TsaA is a bacterial tRNA methyltransferase, here from the Terrabacteria group. The site in question is made mostly of loops, with some helix and strand, and mixes aromatic side chains and prolines with several arginines.

The target sequence, possibly a single domain: MQATYILKPIAHIHSDFPDKFGIPRQSGLIDSLKAEIIFEPEYRNPDAFRGLETYSHIWLIWGFSESIRSDWSPTVRPPRLGGNTRMGVFATRSPFRPNPIGLSSVRLETVKTHSEHGPVLYISGADLMDGTPIFDIKPYLSYVDSHPEASEGFAGSLKSYKP

The starting design, a helical minibinder of 79 residues: MEELRQLLEYLIFIYNSQDMMRFYNMKEFIKRILEKYGVSLEYMDAVVKADAENFYEALEKLIEEVRKFIEEKEKEENQ

This is the structural model for those sequences.
């Protein structure tokens, strides 16, 4: 028996990307980017949001509005390792993977449960385009999710690189 | 010019974090800023078309092109 899982968006990102282009007021910081998470009608029960406002950060599980490709690639050529060095796709953040699902932690600024269009989450630090589908949301728990001592494999070699 | 400098920093952030998914999610925003300032889209198009083998090489070239463009424009503005 084949099992197929269907992920339905529970919300979408509403942001000014790409239509709004203003004069930048802060230099160099993507962290200041603001966005809203607007929930689909069937997921607007306020009870689902009870207590969410007590968290400063949340995880977003997201997808692409448009298909990236039909194929996936088992390997990725990483930056600056030279030669024919390749990393397995699961050791990378390539979208050319079987299920191109995104994972982002963002700051939760405000939870509004009484908006005209139901609950709205105001977030910052979210470099996500308008219309990006959100599949799930979970609280970020620094005492569980933070691993400041972790080794970062080949990715860590570029942490401070300035090209 | 500040917007283009912020774009340069963002492209470097993508490169350093090795998060291709950010690039492909944000590609239309990136392209619009490049078009607004008159940066050639040749290098941007190469990144968009890149596969898992060529992405970072193409992104490096785009970063360098944006940096050169900014440097050239700043020289012109300081005359």
């Amino acid at each position: 028996m084949q099992a197929t899982y269907i992920l339905k968006p529970i919300a979408h990102i509403h942001s000014d990307f790409p239509d709004k282009f203003g004069i930048p007021r802060q230099s160099g910081l993507i962290d200041s980017l603001k966005a809203e998470i607007i929930f689909e009608p069937e997921y607007r029960n306020p009870d689902a949001f009870r207590g969410l406002e007590t968290y400063s950060h949340i995880w977003l599980i997201w997808g692409f509005s448009e298909s990236i490709r039909s194929d996936w690639s088992p390997t990725v050529r990483p930056p600056r390792l030279g030669g024919n060095t390749r990393m397995g796709v699961f050791a990378t953040r390539s979208p050319f993977r079987p299920n191109p699902i995104g994972l982002s932690s963002v700051r939760l600024e405000t939870v509004k449960t009484h908006s005209e269009h139901g609950p709205v989450l105001y977030i910052s630090g979210a470099d996500l385009m308008d219309g990006t589908p959100i599949f799930d949301i979970k609280p970020y728990l620094s005492y569980v999710d933070s691993h400041p001592e972790a080794s970062e494999g080949f990715a860590g070699s570029l942490k401070s690189y300035k090209p | 010019m500040e917007e283009l400098r912020q774009l340069l920093e963002y492209l470097i952030f993508i490169y350093n974090s090795q998060d291709m998914m950010r690039f492909y999610n944000m590609k239309e925003f990136i392209k619009r800023i490049l078009e607004k300032y008159g940066v050639s889209l040749e290098y941007m198009d190469a990144v968009v078309k890149a596969d898992a083998e060529n992405f970072y090489e193409a992104l490096e070239k785009l970063i360098e092109e944006v940096r050169k463009f900014i440097e050239e424009k700043e020289k012109e503005e300081n005359q």

Every structure and effect below comes from a computational model, so treat each as plausible but unmeasured. Each mutant is built on the incumbent, the best design so far, and compared with it.

What do E3Q and N16M do to the binder's first helix? E3 rests against target F21, while N16 hydrogen-bonds to the backbone of target Y161. Predicted affinity holds about level, and the incumbent stays. Q3 adds a hydrogen bond to F21's backbone and M16 gives up its own while lying against target K159 and Y161, so the effects may cancel.

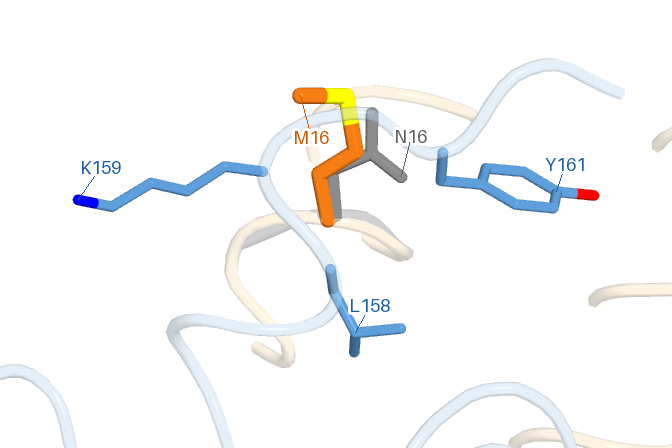
N16M beside target L158, K159 and Y161, with the old side chain gray, the new one orange and target residues blue. Throughout, dashed lines are the polar contacts of just the one model drawn; some don't hold up in repeat predictions, and the text doesn't count them.

How about F29M with E60I? F29, in the second helix, touches target F17 and F21, and E60, in the fourth, forms a salt bridge with target R80. The pair is expected to make little difference and is dropped. M29 keeps both aromatic neighbors and adds target P18, while I60 trades the salt bridge for contact with target P163.

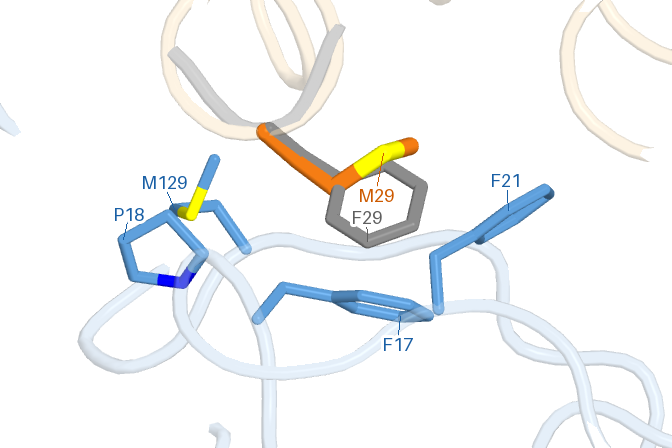
F29M among target F17, P18, F21 and M129.

What happens with E3S, E53D, E60D and R67L? E3 touches target F21, E53 and E60 pair with target R86 and R80, and R67 hydrogen-bonds to the backbone of target P163. Predicted affinity falls sharply, and the binder can no longer be placed reliably. The shorter acids may struggle to reach their arginines, but no single replacement can be blamed.

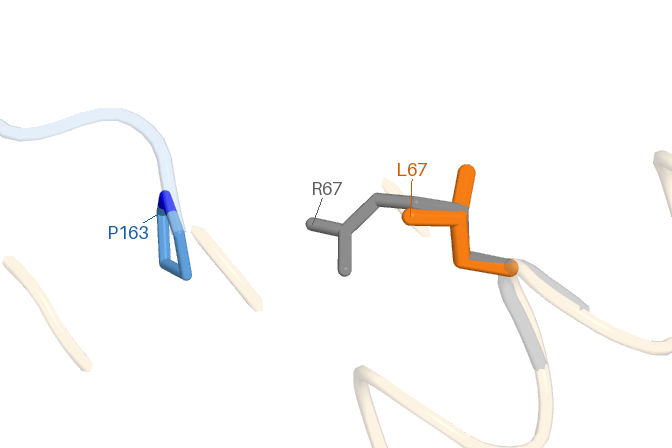
R67L near target P163, with the mutant laid onto the incumbent's pose.

Do E2D and E9M matter? The two glutamates only graze target P24 and L29, respectively. The result is a predicted loss. M9 reaches target P163, D2 finds no lasting partner, and contacts elsewhere come and go without clearly explaining the result.

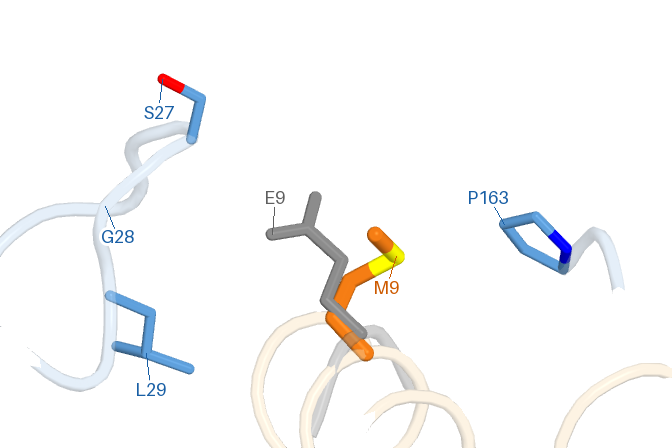
E9M with target S27, G28, L29 and P163.

What if N16M is paired with Y10I? N16 bonds to the backbone of target Y161, and Y10 lies against target I30 while hydrogen-bonding to target D127. This is expected to hurt badly, and no dependable pose emerges. Since N16M was tolerated earlier, suspicion falls on isoleucine, which lacks both the ring and the hydroxyl of tyrosine.

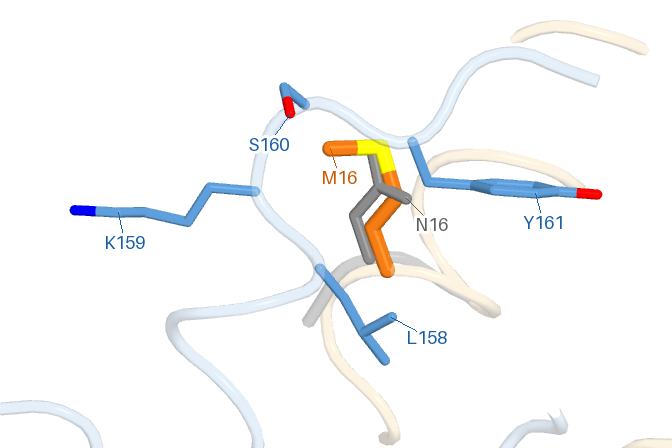
N16M alongside target L158, K159, S160 and Y161.

How do N16M, Q18V, R22H and F29Y fare together? On the target, N16 touches Y161, Q18 sits among P79, F154, A155 and L158, R22 pairs with D127, and F29 meets F17 and F21. Predicted affinity falls. M16 adds target K159, V18 keeps only F154 and A155, H22 hydrogen-bonds to target S104 and D127, and Y29 exchanges F21 for target M129. Losing the salt bridge to D127 is one possible cause.

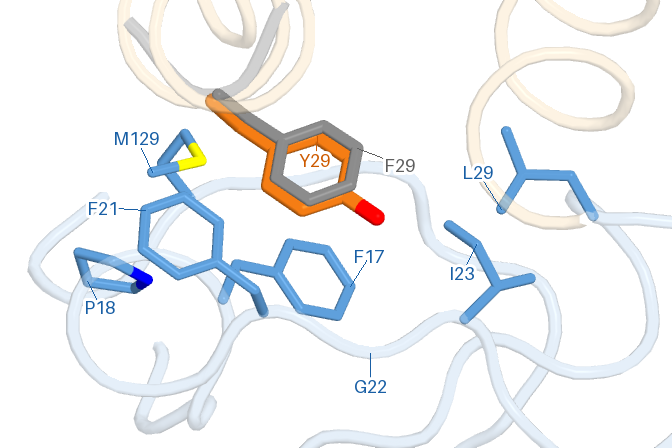
F29Y near target F17, P18, F21 and M129.

What comes of N16D with N25Q? N16 bonds to target Y161, while N25 sits against target W62 and L128 and hydrogen-bonds to target T132 and the M129 backbone. Predicted affinity barely moves, so neither is kept. D16 hardly reaches the target, and Q25 loses M129 but holds its other partners, which suggests that these backbone bonds are dispensable.

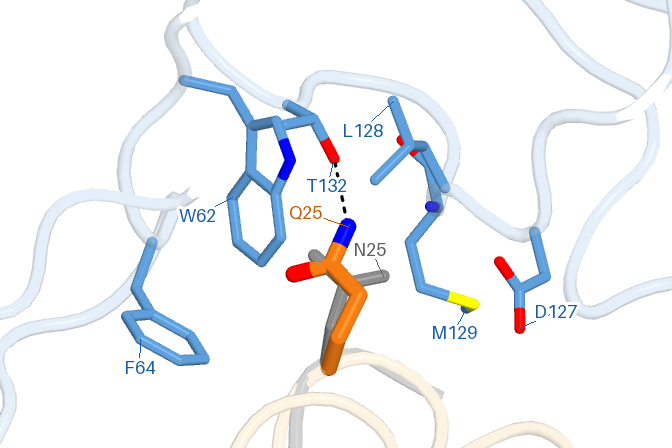
N25Q among target W62, L128, M129 and T132.

Where do Y15M and Q18G lead? Y15 touches target P79, R80, L158 and Y161, and Q18, in the following loop, touches target P79, F154, A155 and L158. Predicted affinity rises, making this mutant the incumbent. M15 retains only Y161 and G18 makes almost no contact, but binder N16 gains a hydrogen bond to the L158 backbone. Less bulk and a more flexible loop may let neighboring residues settle better.

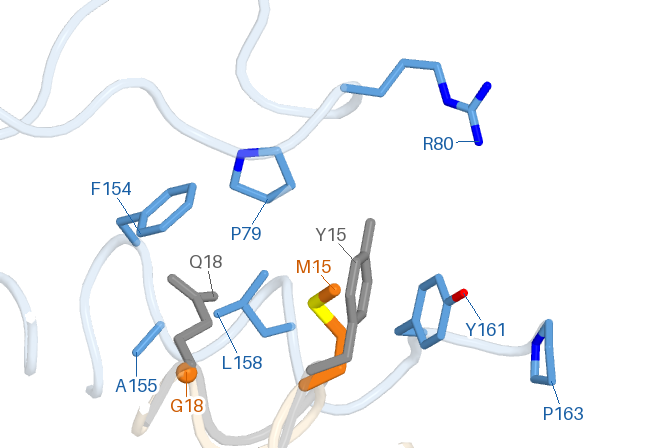
Y15M and Q18G with target P79, R80, F154, L158 and Y161.

What do N16M and F29M do on this background? N16 now bonds to the target backbone at L158, K159 and Y161, and F29 touches target F17, P18, K20, F21 and M129. They bring a predicted gain, and both are carried forward. M16 lies against K159, and M29 against F17, P18 and F21. Each appeared earlier in a neutral pair, so the benefit may depend on their combination or the altered loop; the contacts alone do not explain it.

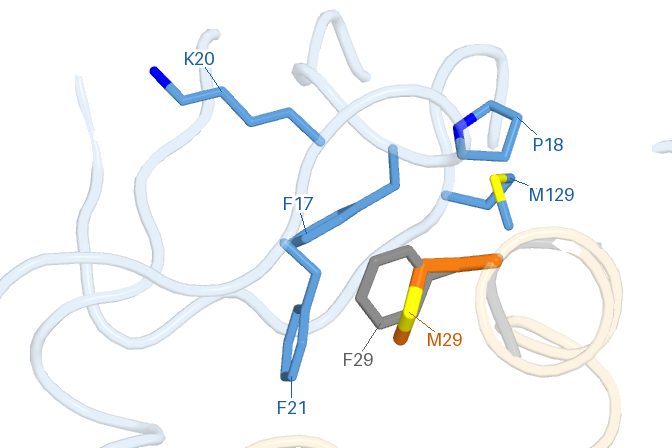
F29M beside target F17, P18, K20, F21 and M129.

How does the design respond to Y10F and F55L? Y10 touches target F21 and I30 and bonds to target D127, while F55 rests on target V76, S94 and F96. The predicted loss is large, with no trustworthy pose. Phenylalanine lacks the hydroxyl for D127, and leucine offers less surface to F96, so either change could be responsible.

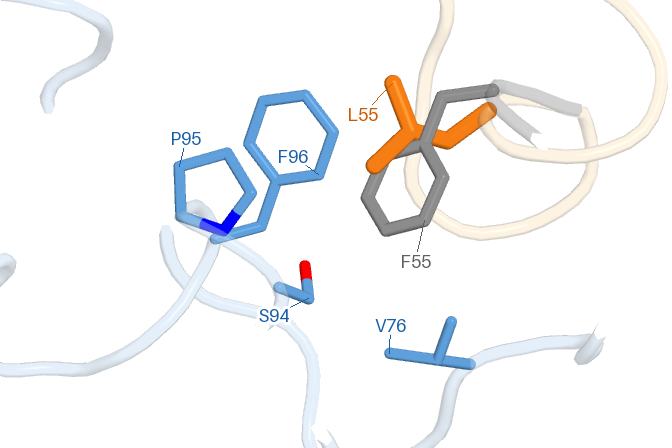
F55L with target V76, S94, P95 and F96.

And M21L with Y56L? M21 sits in a pocket of target W62, F64, S94, P95, P100 and I101, and Y56 covers target V76, P78, P79 and F154. Predicted affinity falls steeply. L21 loses W62, S94 and I101, and L56 keeps only its prolines. Branched leucine probably matches neither the reach of methionine nor the broad face of tyrosine.

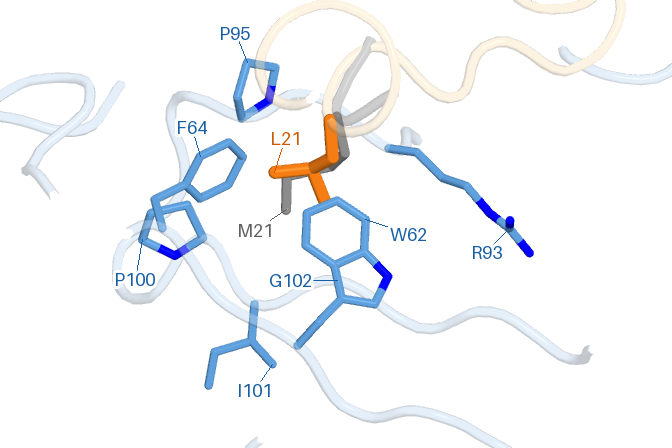
M21L among target W62, F64, P95, P100 and I101.

What is the effect of E3Q, S40N, E60I and R67K? E3, E60 and R67 touch target F21, Y161 and P163, respectively, while S40 has no stable partner. The set is expected to help and gives a new incumbent. Q3 and K67 hydrogen-bond to the backbones of F21 and P163, I60 rests on Y161, and N40 stays free. E60 had already lost its salt bridge, so a nonpolar residue may suit that spot, though the credit cannot be divided.

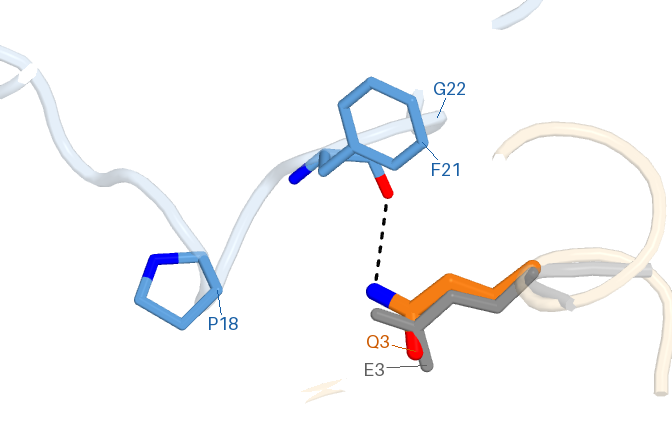
E3Q beside target P18, F21 and G22.

What about E2Y, Q3W, G18E and I33W? On the target, E2 pairs with R25, Q3 bonds to F21, G18 skims R93 and L158, and I33 touches P18 and F21. A heavy predicted loss follows, and the binder's position becomes uncertain. Crowding near F21, the lost salt bridge or a stiffer, more charged loop could each contribute.

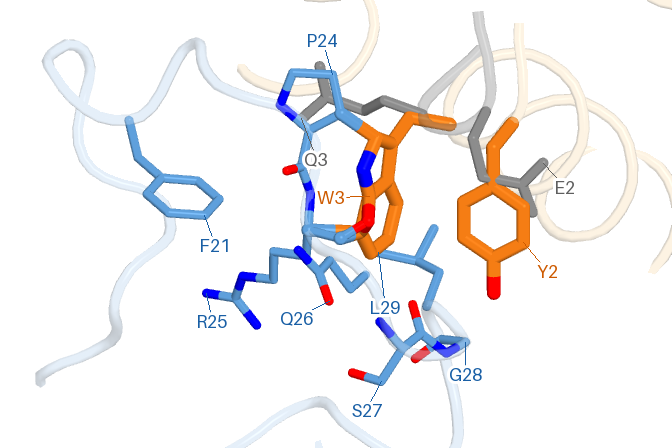
Q3W and E2Y near target F21, P24, R25 and L29.

How do A52E and Y56H play out? A52 touches target V76 and bonds backbone to backbone with target R77, while Y56 covers target V76, P78, P79 and F154. Predicted affinity falls a long way. E52 forms a salt bridge with target R86 and H56 bonds to the backbone of target G83, but both leave V76, and the R77 bond disappears. The new polar contacts seem a poor exchange for that close fit.

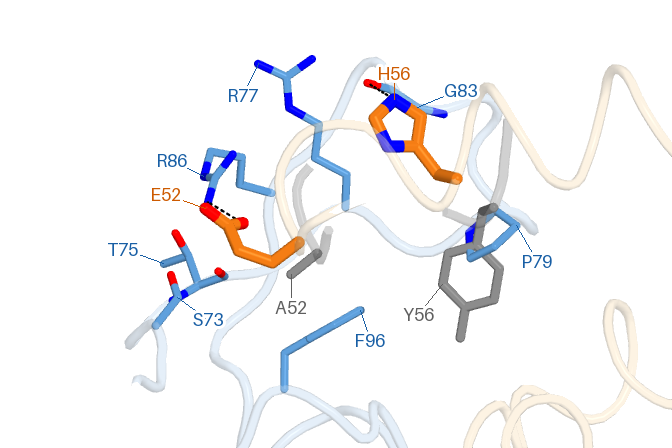
Y56H and A52E with target R77, P79, G83, R86 and F96.

What follows from Y10N, M26H, M29I and A52D? Y10 bonds to target D127, M26 and M29 share target F17 and M129, and A52 sits by target V76 and R77. Together they are expected to hurt severely, and no reliable pose is found. Putting polar groups against several nonpolar patches is a plausible cause.

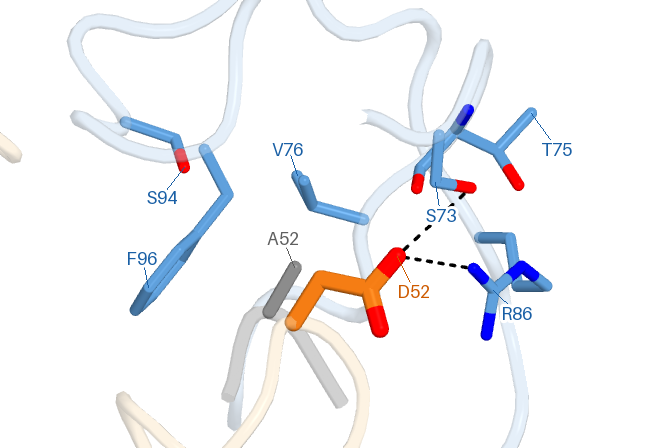
A52D near target S73, V76, R86 and F96.

The best design overall carries E3Q, Y15M, N16M, Q18G, F29M, S40N, E60I and R67K. Its interface is modelled with confidence, and its predicted gain over the start is large.

Its sequence: MEQLRQLLEYLIFIMMSGDMMRFYNMKEMIKRILEKYGVNLEYMDAVVKADAENFYEALIKLIEEVKKFIEEKEKEENQ

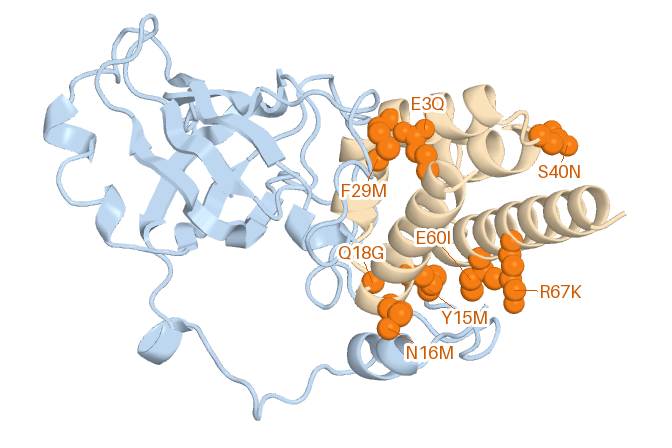
The final complex, with the target pale blue, the binder pale orange and side chains that differ from the start as orange spheres.

The predictions favor a binder whose second helix carries the center of the interface. That means a long, unbranched M21 in the pocket by target W62 and F64, M26 and M29 against target F17 and M129, and D19 and R22 paired with target R93 and D127. On the flanks, they favor Y10 with its hydroxyl on target D127, a small A52 beside target V76 and R77, and aromatic F55 and Y56 over target V76, F96 and the nearby prolines.

Toward the edges, the favored combination is methionine at binder positions 15 and 16, glycine at 18, isoleucine at 60, and backbone hydrogen-bond donors at 3 and 67. Because replacements always came in groups, these preferences are inferences. With that caveat, the predictions argue against replacing the tyrosines at 10 and 56, branching at 21, an acid at 52, and bulky rings at 3 and 33.